Mutating a nanobody against a DUF1573 protein

The target, a DUF1573 domain-containing protein from Chitinophaga pinensis (possibly one domain of it): MKPLYTCLLMMLWSLAVTAQKKSDPKIIGKAKFLMTEVNFNNLPANKPYVGLIMFINVSKEPLTILEINNECSCFTASPREKVIYPNEKGIITYKVDNPPKGSIRKKSFIRFKEMKEPVGIVVRGRFI

The starting nanobody: QVQLQESGGGLVQAGGSLRLSCAASGSTSSIAATGWYRQAPGKLRELVAAIEIQGNIYYADSVKGRFTISRDNAKNTVYLQMNSLKAEDTAVYYCNAFAFPGYELYDYWGQGTQVTVSS

The predicted pose of the binder on its target:
Amino acid sequence: MKPLYTCLLMMLWSLAVTAQKKSDPKIIGKAKFLMTEVNFNNLPANKPYVGLIMFINVSKEPLTILEINNECSCFTASPREKVIYPNEKGIITYKVDNPPKGSIRKKSFIRFKEMKEPVGIVVRGRFI
Amino acid sequence: QVQLQESGGGLVQAGGSLRLSCAASGSTSSIAATGWYRQAPGKLRELVAAIEIQGNIYYADSVKGRFTISRDNAKNTVYLQMNSLKAEDTAVYYCNAFAFPGYELYDYWGQGTQVTVSS
Repeated sequence: MKPLYTCLLMMLWSLAVTAQKKSDPKIIGKAKFLMTEVNFNNLPANKPYVGLIMFINVSKEPLTILEINNECSCFTASPREKVIYPNEKGIITYKVDNPPKGSIRKKSFIRFKEMKEPVGIVVRGRFI
Repeated sequence: QVQLQESGGGLVQAGGSLRLSCAASGSTSSIAATGWYRQAPGKLRELVAAIEIQGNIYYADSVKGRFTISRDNAKNTVYLQMNSLKAEDTAVYYCNAFAFPGYELYDYWGQGTQVTVSS
């Protein structure tokens, strides 16, 4: 923001509000993830939250989810299907269990049989 | 429960445009993602485009640059703007939504709308 035209802050403020960044889809190994980070901004504390992360198998072979390692029980992620065939979508569901007031940042790691490195997913949030 | 109603299909000449609509009713606040699939005769159903609750968008390579998915939260409606239509786009188009009405994931489907692209 430029300091000399702070009275135009309404336009810059509108751009800042509407310019809340989204993750671009990324190819990680054999999967194209729509996103790997989820941000819960200024949501009510002390209630459960659920959502999903979607990816596409962009390889010519099946992808098998062996496990998902969750950092804590406060944020858990689970595969809907364990085997994702070529050009099909995979769905990872997640739950944030009654987060207290404050900020969180939690990780889960998806281990695929056909990939050497796990894929990290991150949930961040500020709860009020 | 979530119910989905597609509209906007029809017959169109190659190079033309159509806009498909998917209106959601019921427990719409629990919807986490909405997408469009298509199935041509003798082919498997394929994901065409999807939009999730935070606004991230996916397009199949075959439609990138020609199709645009968008969402109107006030109307609980997701649109697929289809431009530069080709004969290969001929299919039944299905709206699909993933939702958590009881903190469990369910998927819901519309009945489909036919898109026919003639030369």

The site lies mostly on the target's strands, where Val50, Leu52, Ile56 and Ile91 offer nonpolar surface, as do the loop residues Leu34 and Met35. Arg80 and Lys89 add positive charge. The nanobody meets Leu52 with CDR1, Leu34 and Met35 with CDR2, and the region from Val50 to Arg80 and Lys89 with CDR3. Numbering is sequential along each chain and follows no antibody scheme.

Every structure and binding effect here is a model's prediction, plausible at best and never measured. Each variant is compared with the parent sequence, meaning the best design up to that point.

Variant 1. Does the F98W, F100H variant gain or lose affinity for the target? Prediction: It loses a great deal. In the parent's CDR3, Phe98 lies against the target's Leu52, Lys89 and Ile91, and Phe100 covers Val50, Gly51, Leu52 and Thr93. The variant has no reliable docked structure. Tryptophan may be too bulky or histidine too polar, but their effects cannot be separated.

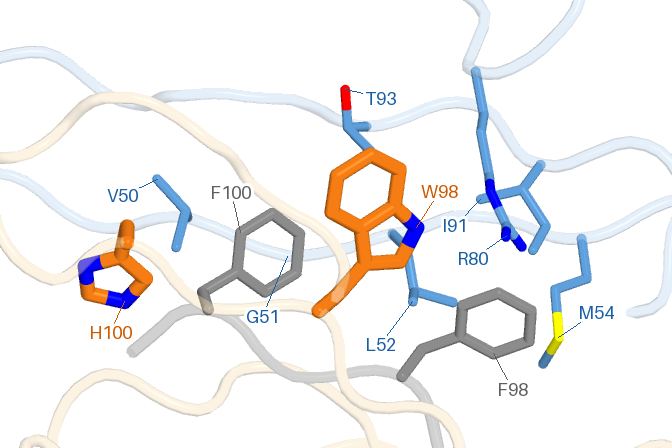
F98W and F100H near target Val50, Leu52, Arg80 and Ile91, with old side chains gray, new ones orange and target residues blue. Dashes in these pictures mark polar contacts in a single prediction; a bond that most other predictions lack is treated as absent in the text.

Variant 2. Say we engineer E52D into the binder: gain, loss, or no real change in binding? Prediction: Gain. In CDR2, Glu52 rests on the target's Met35, whereas Asp52 rests on Leu34, and the binder's Gln54 gains a hydrogen bond to the backbone of target Glu37. The charge is unchanged, so a shorter side chain may simply fit this nonpolar spot better. E52D joins the parent sequence.

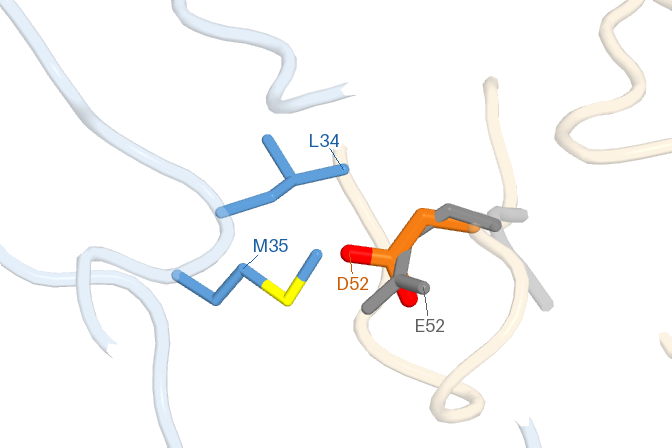
E52D beside target Leu34 and Met35, with the old binder laid onto the new pose.

Variant 3. Would S29T with I53L strengthen the binder's grip? Prediction: No, binding stays roughly where it was. Neither position 29 in CDR1 nor position 53 in CDR2 holds a steady target contact before or after. The binder's Gln54 loses its bond to target Glu37 at no evident cost, which suggests that bond matters little. The parent stays.

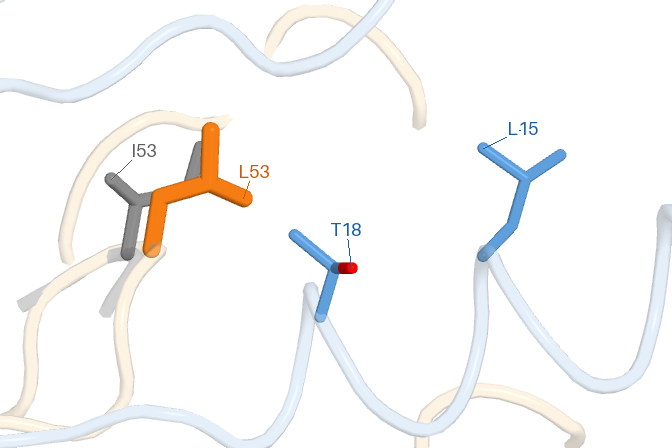
I53L, shown with target Leu15 and Thr18.

Variant 4. Does D107E raise or lower affinity? Prediction: It raises it. Both Asp107 and Glu107 in CDR3 form a salt bridge with the target's Arg80, so the contacts alone do not explain the gain. Glutamate's extra methylene may let the charges meet with less strain. D107E is carried forward.

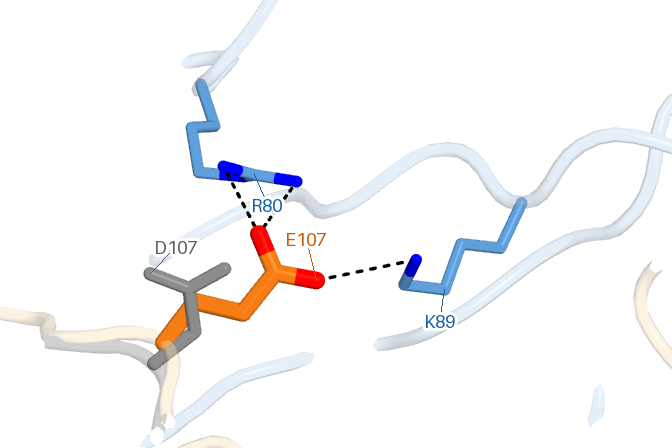
D107E, shown with target Arg80 and Lys89.

Variant 5. Suppose we introduce N96P and E107D: what happens to binding? Prediction: A large loss. The parent's Asn96, at the base of CDR3, only grazes target Lys89, while Glu107 pairs with Arg80. The variant cannot be placed on the target with confidence. Since it differs from variant 2 only by Pro96, proline is the likely culprit, perhaps because its ring distorts the backbone leading into the loop.

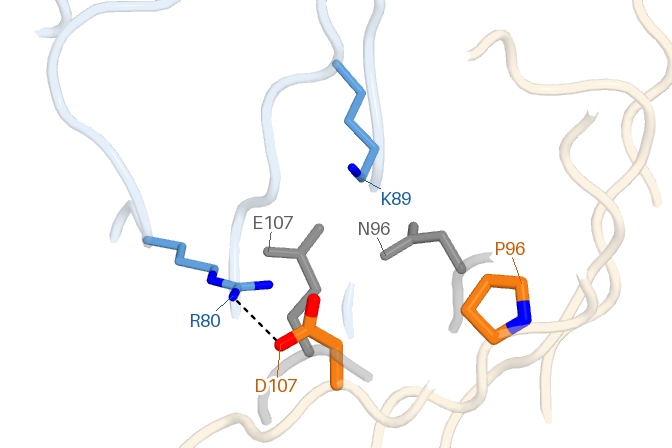
N96P and E107D, shown with target Arg80 and Lys89.

Variant 6. Would A33Y tighten the binder's hold? Prediction: No, it weakens it. Ala33 in CDR1 just brushes the target's Leu52 and Met54, while Tyr33 presses on both and on Leu34. The binder shifts, however: its Tyr58 reaches target Pro25, but Asp52 and Asn56 lose Leu34, including Asn56's backbone hydrogen bond. The ring seems to make room for itself at CDR2's expense, and Ala33 stays.

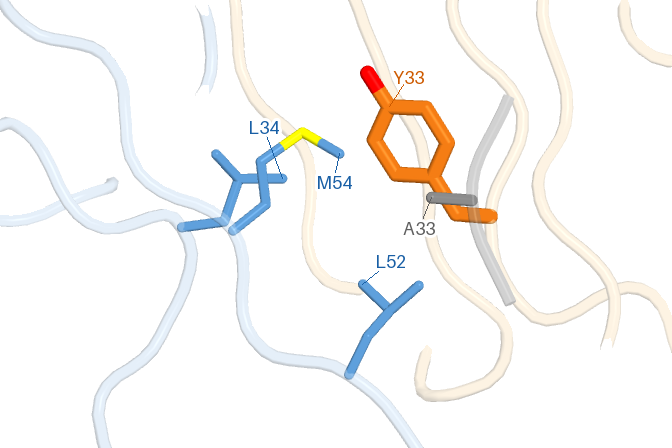
A33Y beside target Leu34, Leu52 and Met54.

Variant 7. Does the N56Q variant gain or lose affinity? Prediction: It loses heavily. Asn56 in CDR2 lies against target Leu34 and hydrogen-bonds to its backbone. Gln56 instead bonds to the backbone of Ser23 and leans on Met35, and the binder's Asp52 also loses Leu34. The same amide on a longer arm apparently cannot hold the loop in place there.

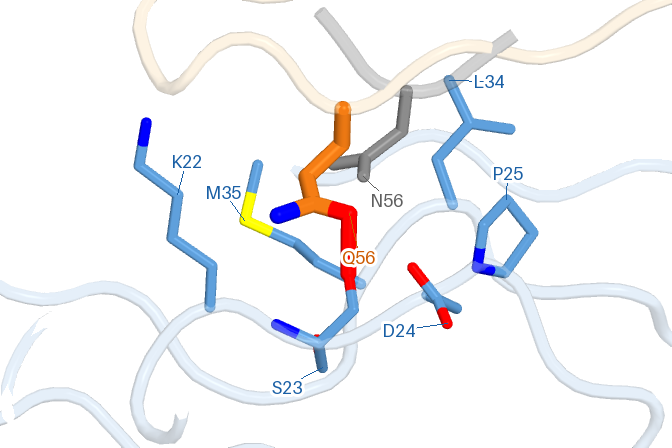
N56Q, shown with target Ser23, Pro25, Leu34 and Met35.

Variant 8. Say we make N56D and L105F together: gain, loss, or no real change? Prediction: Loss, and a large one. The parent's Asn56 bonds to the backbone of target Leu34, and Leu105 in CDR3 sits against Arg80 and Thr93. No dependable complex emerges for the variant. Aspartate lacks asparagine's side-chain hydrogen-bond donor, and phenylalanine may crowd its neighbors; either could be responsible.

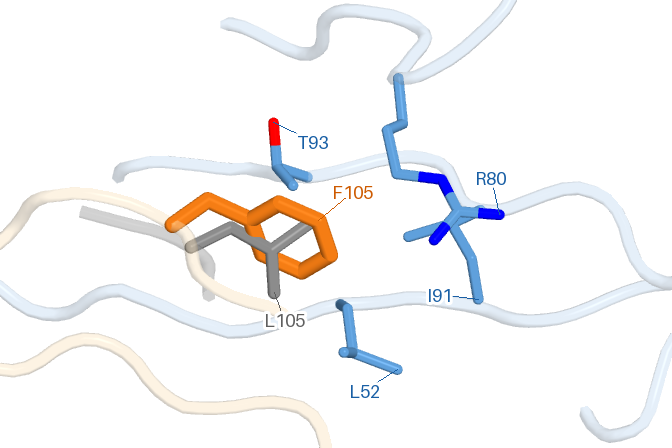
L105F near target Leu52, Arg80, Ile91 and Thr93.

Variant 9. Would G55R with L105Q strengthen binding? Prediction: No, it weakens it greatly. Gly55 in CDR2 skims the target's Lys22, so arginine would bring a like charge nearby while restricting the backbone. Gln105 puts a polar amide where leucine meets Arg80 and Thr93. With no trustworthy pose for the variant, both explanations remain conjecture.

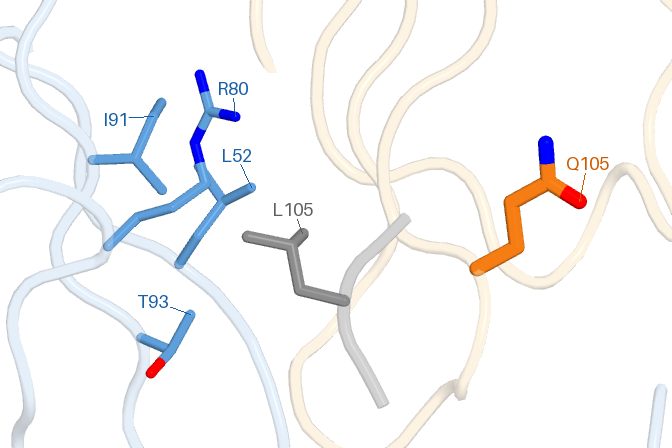
L105Q near target Arg80, Ile91 and Thr93, with the variant laid onto the earlier design's pose.

Variant 10. Does affinity rise or fall with A32Y? Prediction: It falls. Ala32 in CDR1 touches target Leu52; Tyr32 adds Gly51 and a hydrogen bond to Tyr94. The binder moves, gaining contacts with target Met35 through Asn56 and Pro25 through Tyr58, plus a salt bridge from Asp61 to target Lys32. It gives up Asp52's contact with Leu34, Gln54's with Met35 and Asn56's bond to the Leu34 backbone. As with A33Y, bulk in CDR1 appears to unseat CDR2.

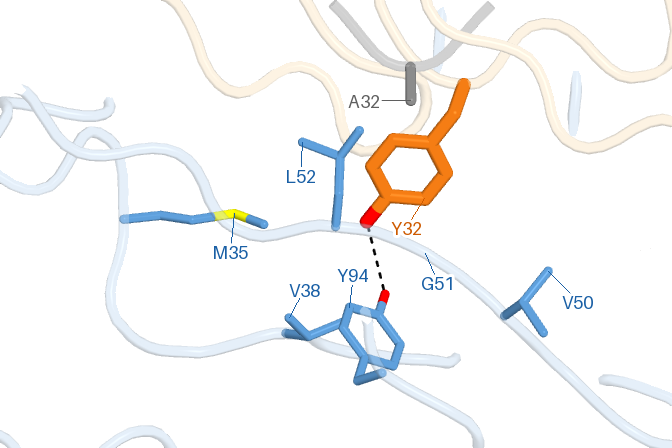
A32Y beside target Gly51, Leu52 and Tyr94.

Variant 11. If we engineer I53T and N56T into CDR2, how does binding respond? Prediction: It declines. Ile53 lightly touches the target's Val17, Gln20 and Met35, while Thr53 has no lasting contact. Thr56 hydrogen-bonds to Ser23 and nestles against Ser23, Pro25 and Leu34, but lacks Asn56's bond to the Leu34 backbone. That loss echoes N56Q, although I53T may contribute too.

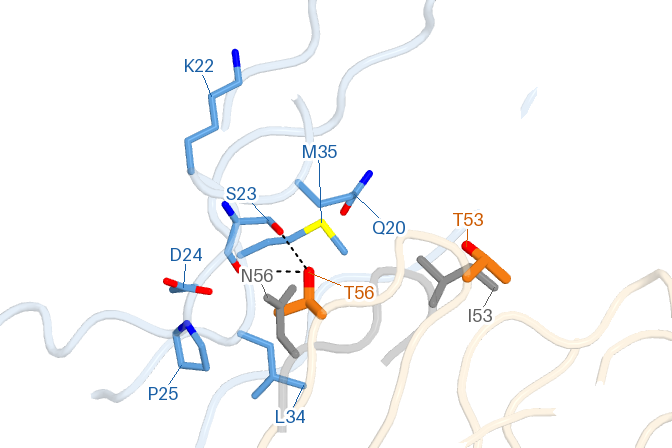
I53T and N56T, shown with target Gln20, Ser23, Pro25, Leu34 and Met35.

Variant 12. Would I57G improve the grip? Prediction: No, binding is about the same. Ile57 in CDR2 only grazes target Pro25, and Gly57 only grazes Leu34, while the binder's Ala33 settles onto Leu52. The isoleucine side chain seems to add little to this interface. The parent is unchanged.

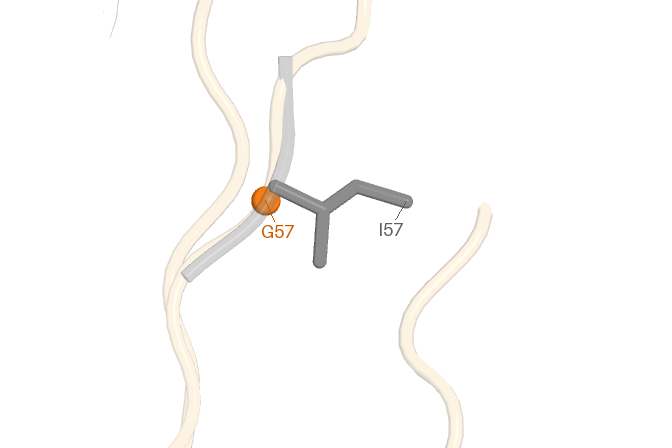
I57G, with no target residue close enough to be drawn.

Variant 13. Does the S29A, S30H variant gain or lose affinity? Prediction: Neither. Ser29 makes glancing contact with target Trp13, which Ala29 does not maintain, and neither serine nor histidine at position 30 engages the target steadily. This part of CDR1 appears peripheral, and both serines stay.

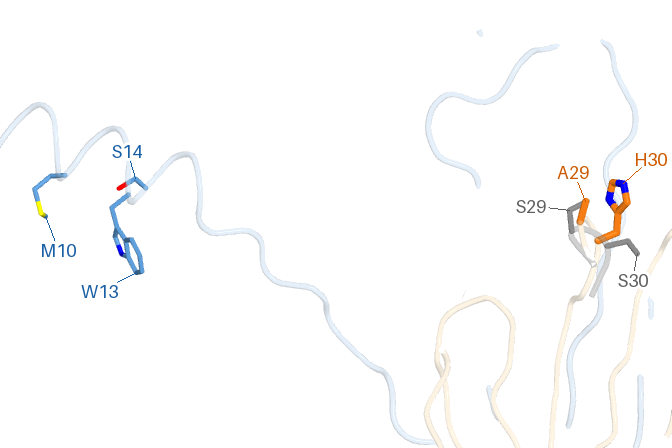
S29A and S30H, shown with target Met10, Trp13 and Ser14.

Variant 14. Say we introduce D52I and F98D: gain, loss, or no real change? Prediction: Gain. Asp52 touches only the target's Leu34, whereas Ile52 fits against Leu34, Met35 and Met54. Phe98 lies across Leu52, Met54, Arg80, Lys89 and Ile91; Asp98 trades that packing for salt bridges with Arg80 and Lys89. The binder's framework Tyr37 stops packing against Lys89. Each new side chain plausibly suits its surroundings, one nonpolar and the other positively charged, but neither can be credited alone. Both enter the parent sequence.

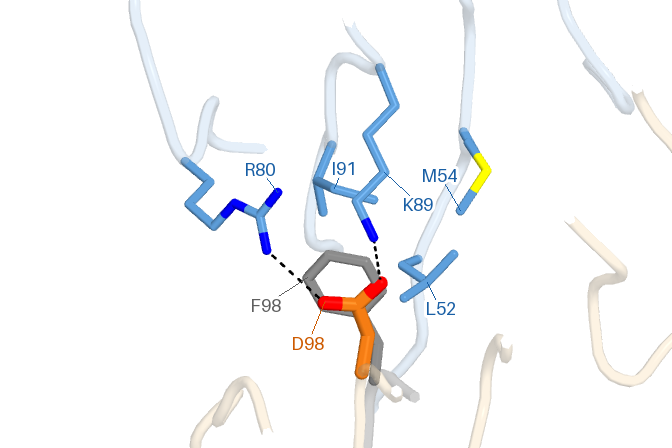
F98D near target Leu52, Arg80, Lys89 and Ile91.

Variant 15. Would S30L with L105M strengthen the binder's hold? Prediction: No, it stays much as it was. Unlike Ser30, Leu30 brushes the target's Ser14 and Val50. Leu105 now touches only Thr93, and Met105 extends to Arg80 and Ile91 as well, but the binder's Phe100 loses Leu52 and Thr93. The gains and losses may cancel, and neither mutation is kept.

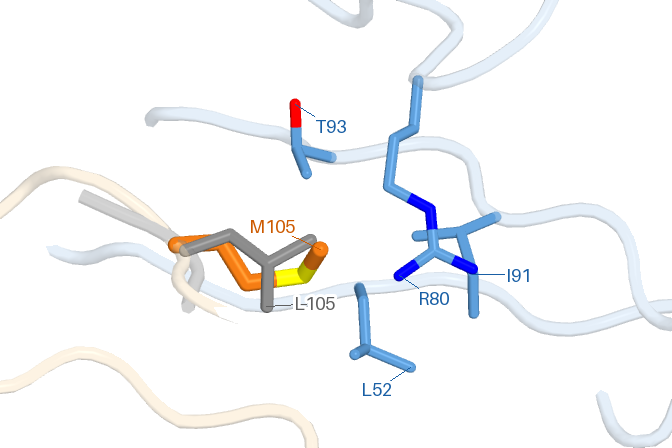
L105M near target Leu52, Arg80, Ile91 and Thr93.

Variant 16. Does Y58F raise or lower affinity? Prediction: Neither; affinity is essentially unchanged. Tyr58 in CDR2 rests on the target's Leu34 and Ile56, and Phe58 keeps both while adding Lys32. The ring probably does the work, with little help from the hydroxyl. Tyr58 stays.

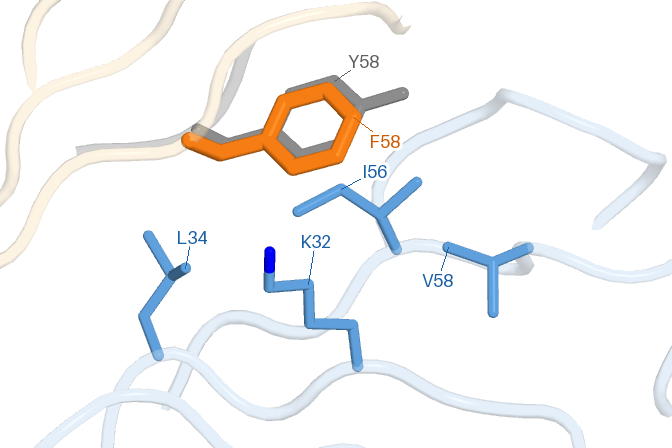
Y58F beside target Lys32, Leu34 and Ile56.

The best design overall is variant 14, which differs from the start by E52I, F98D and D107E. Its modelled interface is confident, and it is predicted to bind far better than the starting nanobody.

Its sequence: QVQLQESGGGLVQAGGSLRLSCAASGSTSSIAATGWYRQAPGKLRELVAAIIIQGNIYYADSVKGRFTISRDNAKNTVYLQMNSLKAEDTAVYYCNADAFPGYELYEYWGQGTQVTVSS

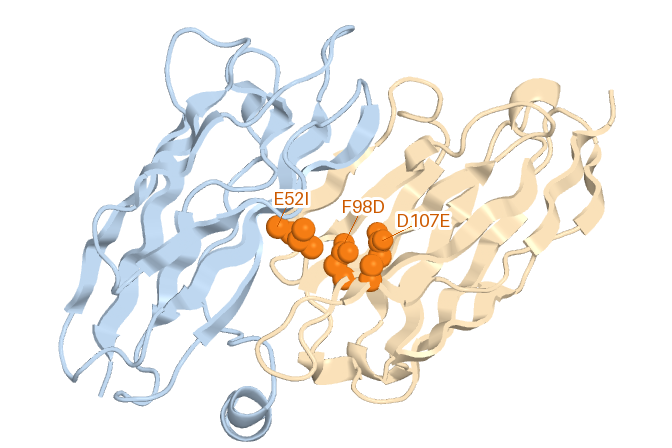
The whole final complex, with the target pale blue, the binder pale orange and the side chains that differ from the start as orange spheres.

For this target, the predictions favor a binder that answers the nonpolar and charged regions separately. In CDR2, that means a compact hydrophobic residue such as Ile52 against the target's Leu34, Met35 and Met54, and an aromatic ring at position 58 over Leu34 and Ile56. Asparagine is preferred at position 56, where in the best design it hydrogen-bonds to the backbones of target Ser23 and Leu34.

In CDR3, the predictions favor acidic side chains facing the positive patch: Asp98 (introduced together with Ile52) pairs with target Arg80 and Lys89, and Glu107 with Arg80. The binder's Tyr37 and Asn96 add hydrogen bonds to Lys89. Beside them, Phe100 covers the target from Val50 to Leu52 along with Thr93, Tyr103 meets Val50, and a flexible nonpolar residue at 105, leucine or methionine, rests on Thr93.

The predictions argue against tyrosine in place of the small alanines at binder positions 32 and 33, proline at 96, and replacing Asn56. The pairs F98W with F100H, N56D with L105F, and G55R with L105Q are also disfavored, though blame within each is unresolved. Positions 29, 30 and 57 tolerate the mutations tried without any expected benefit. Added contacts appear to offer little when they displace CDR2 from the target's Leu34.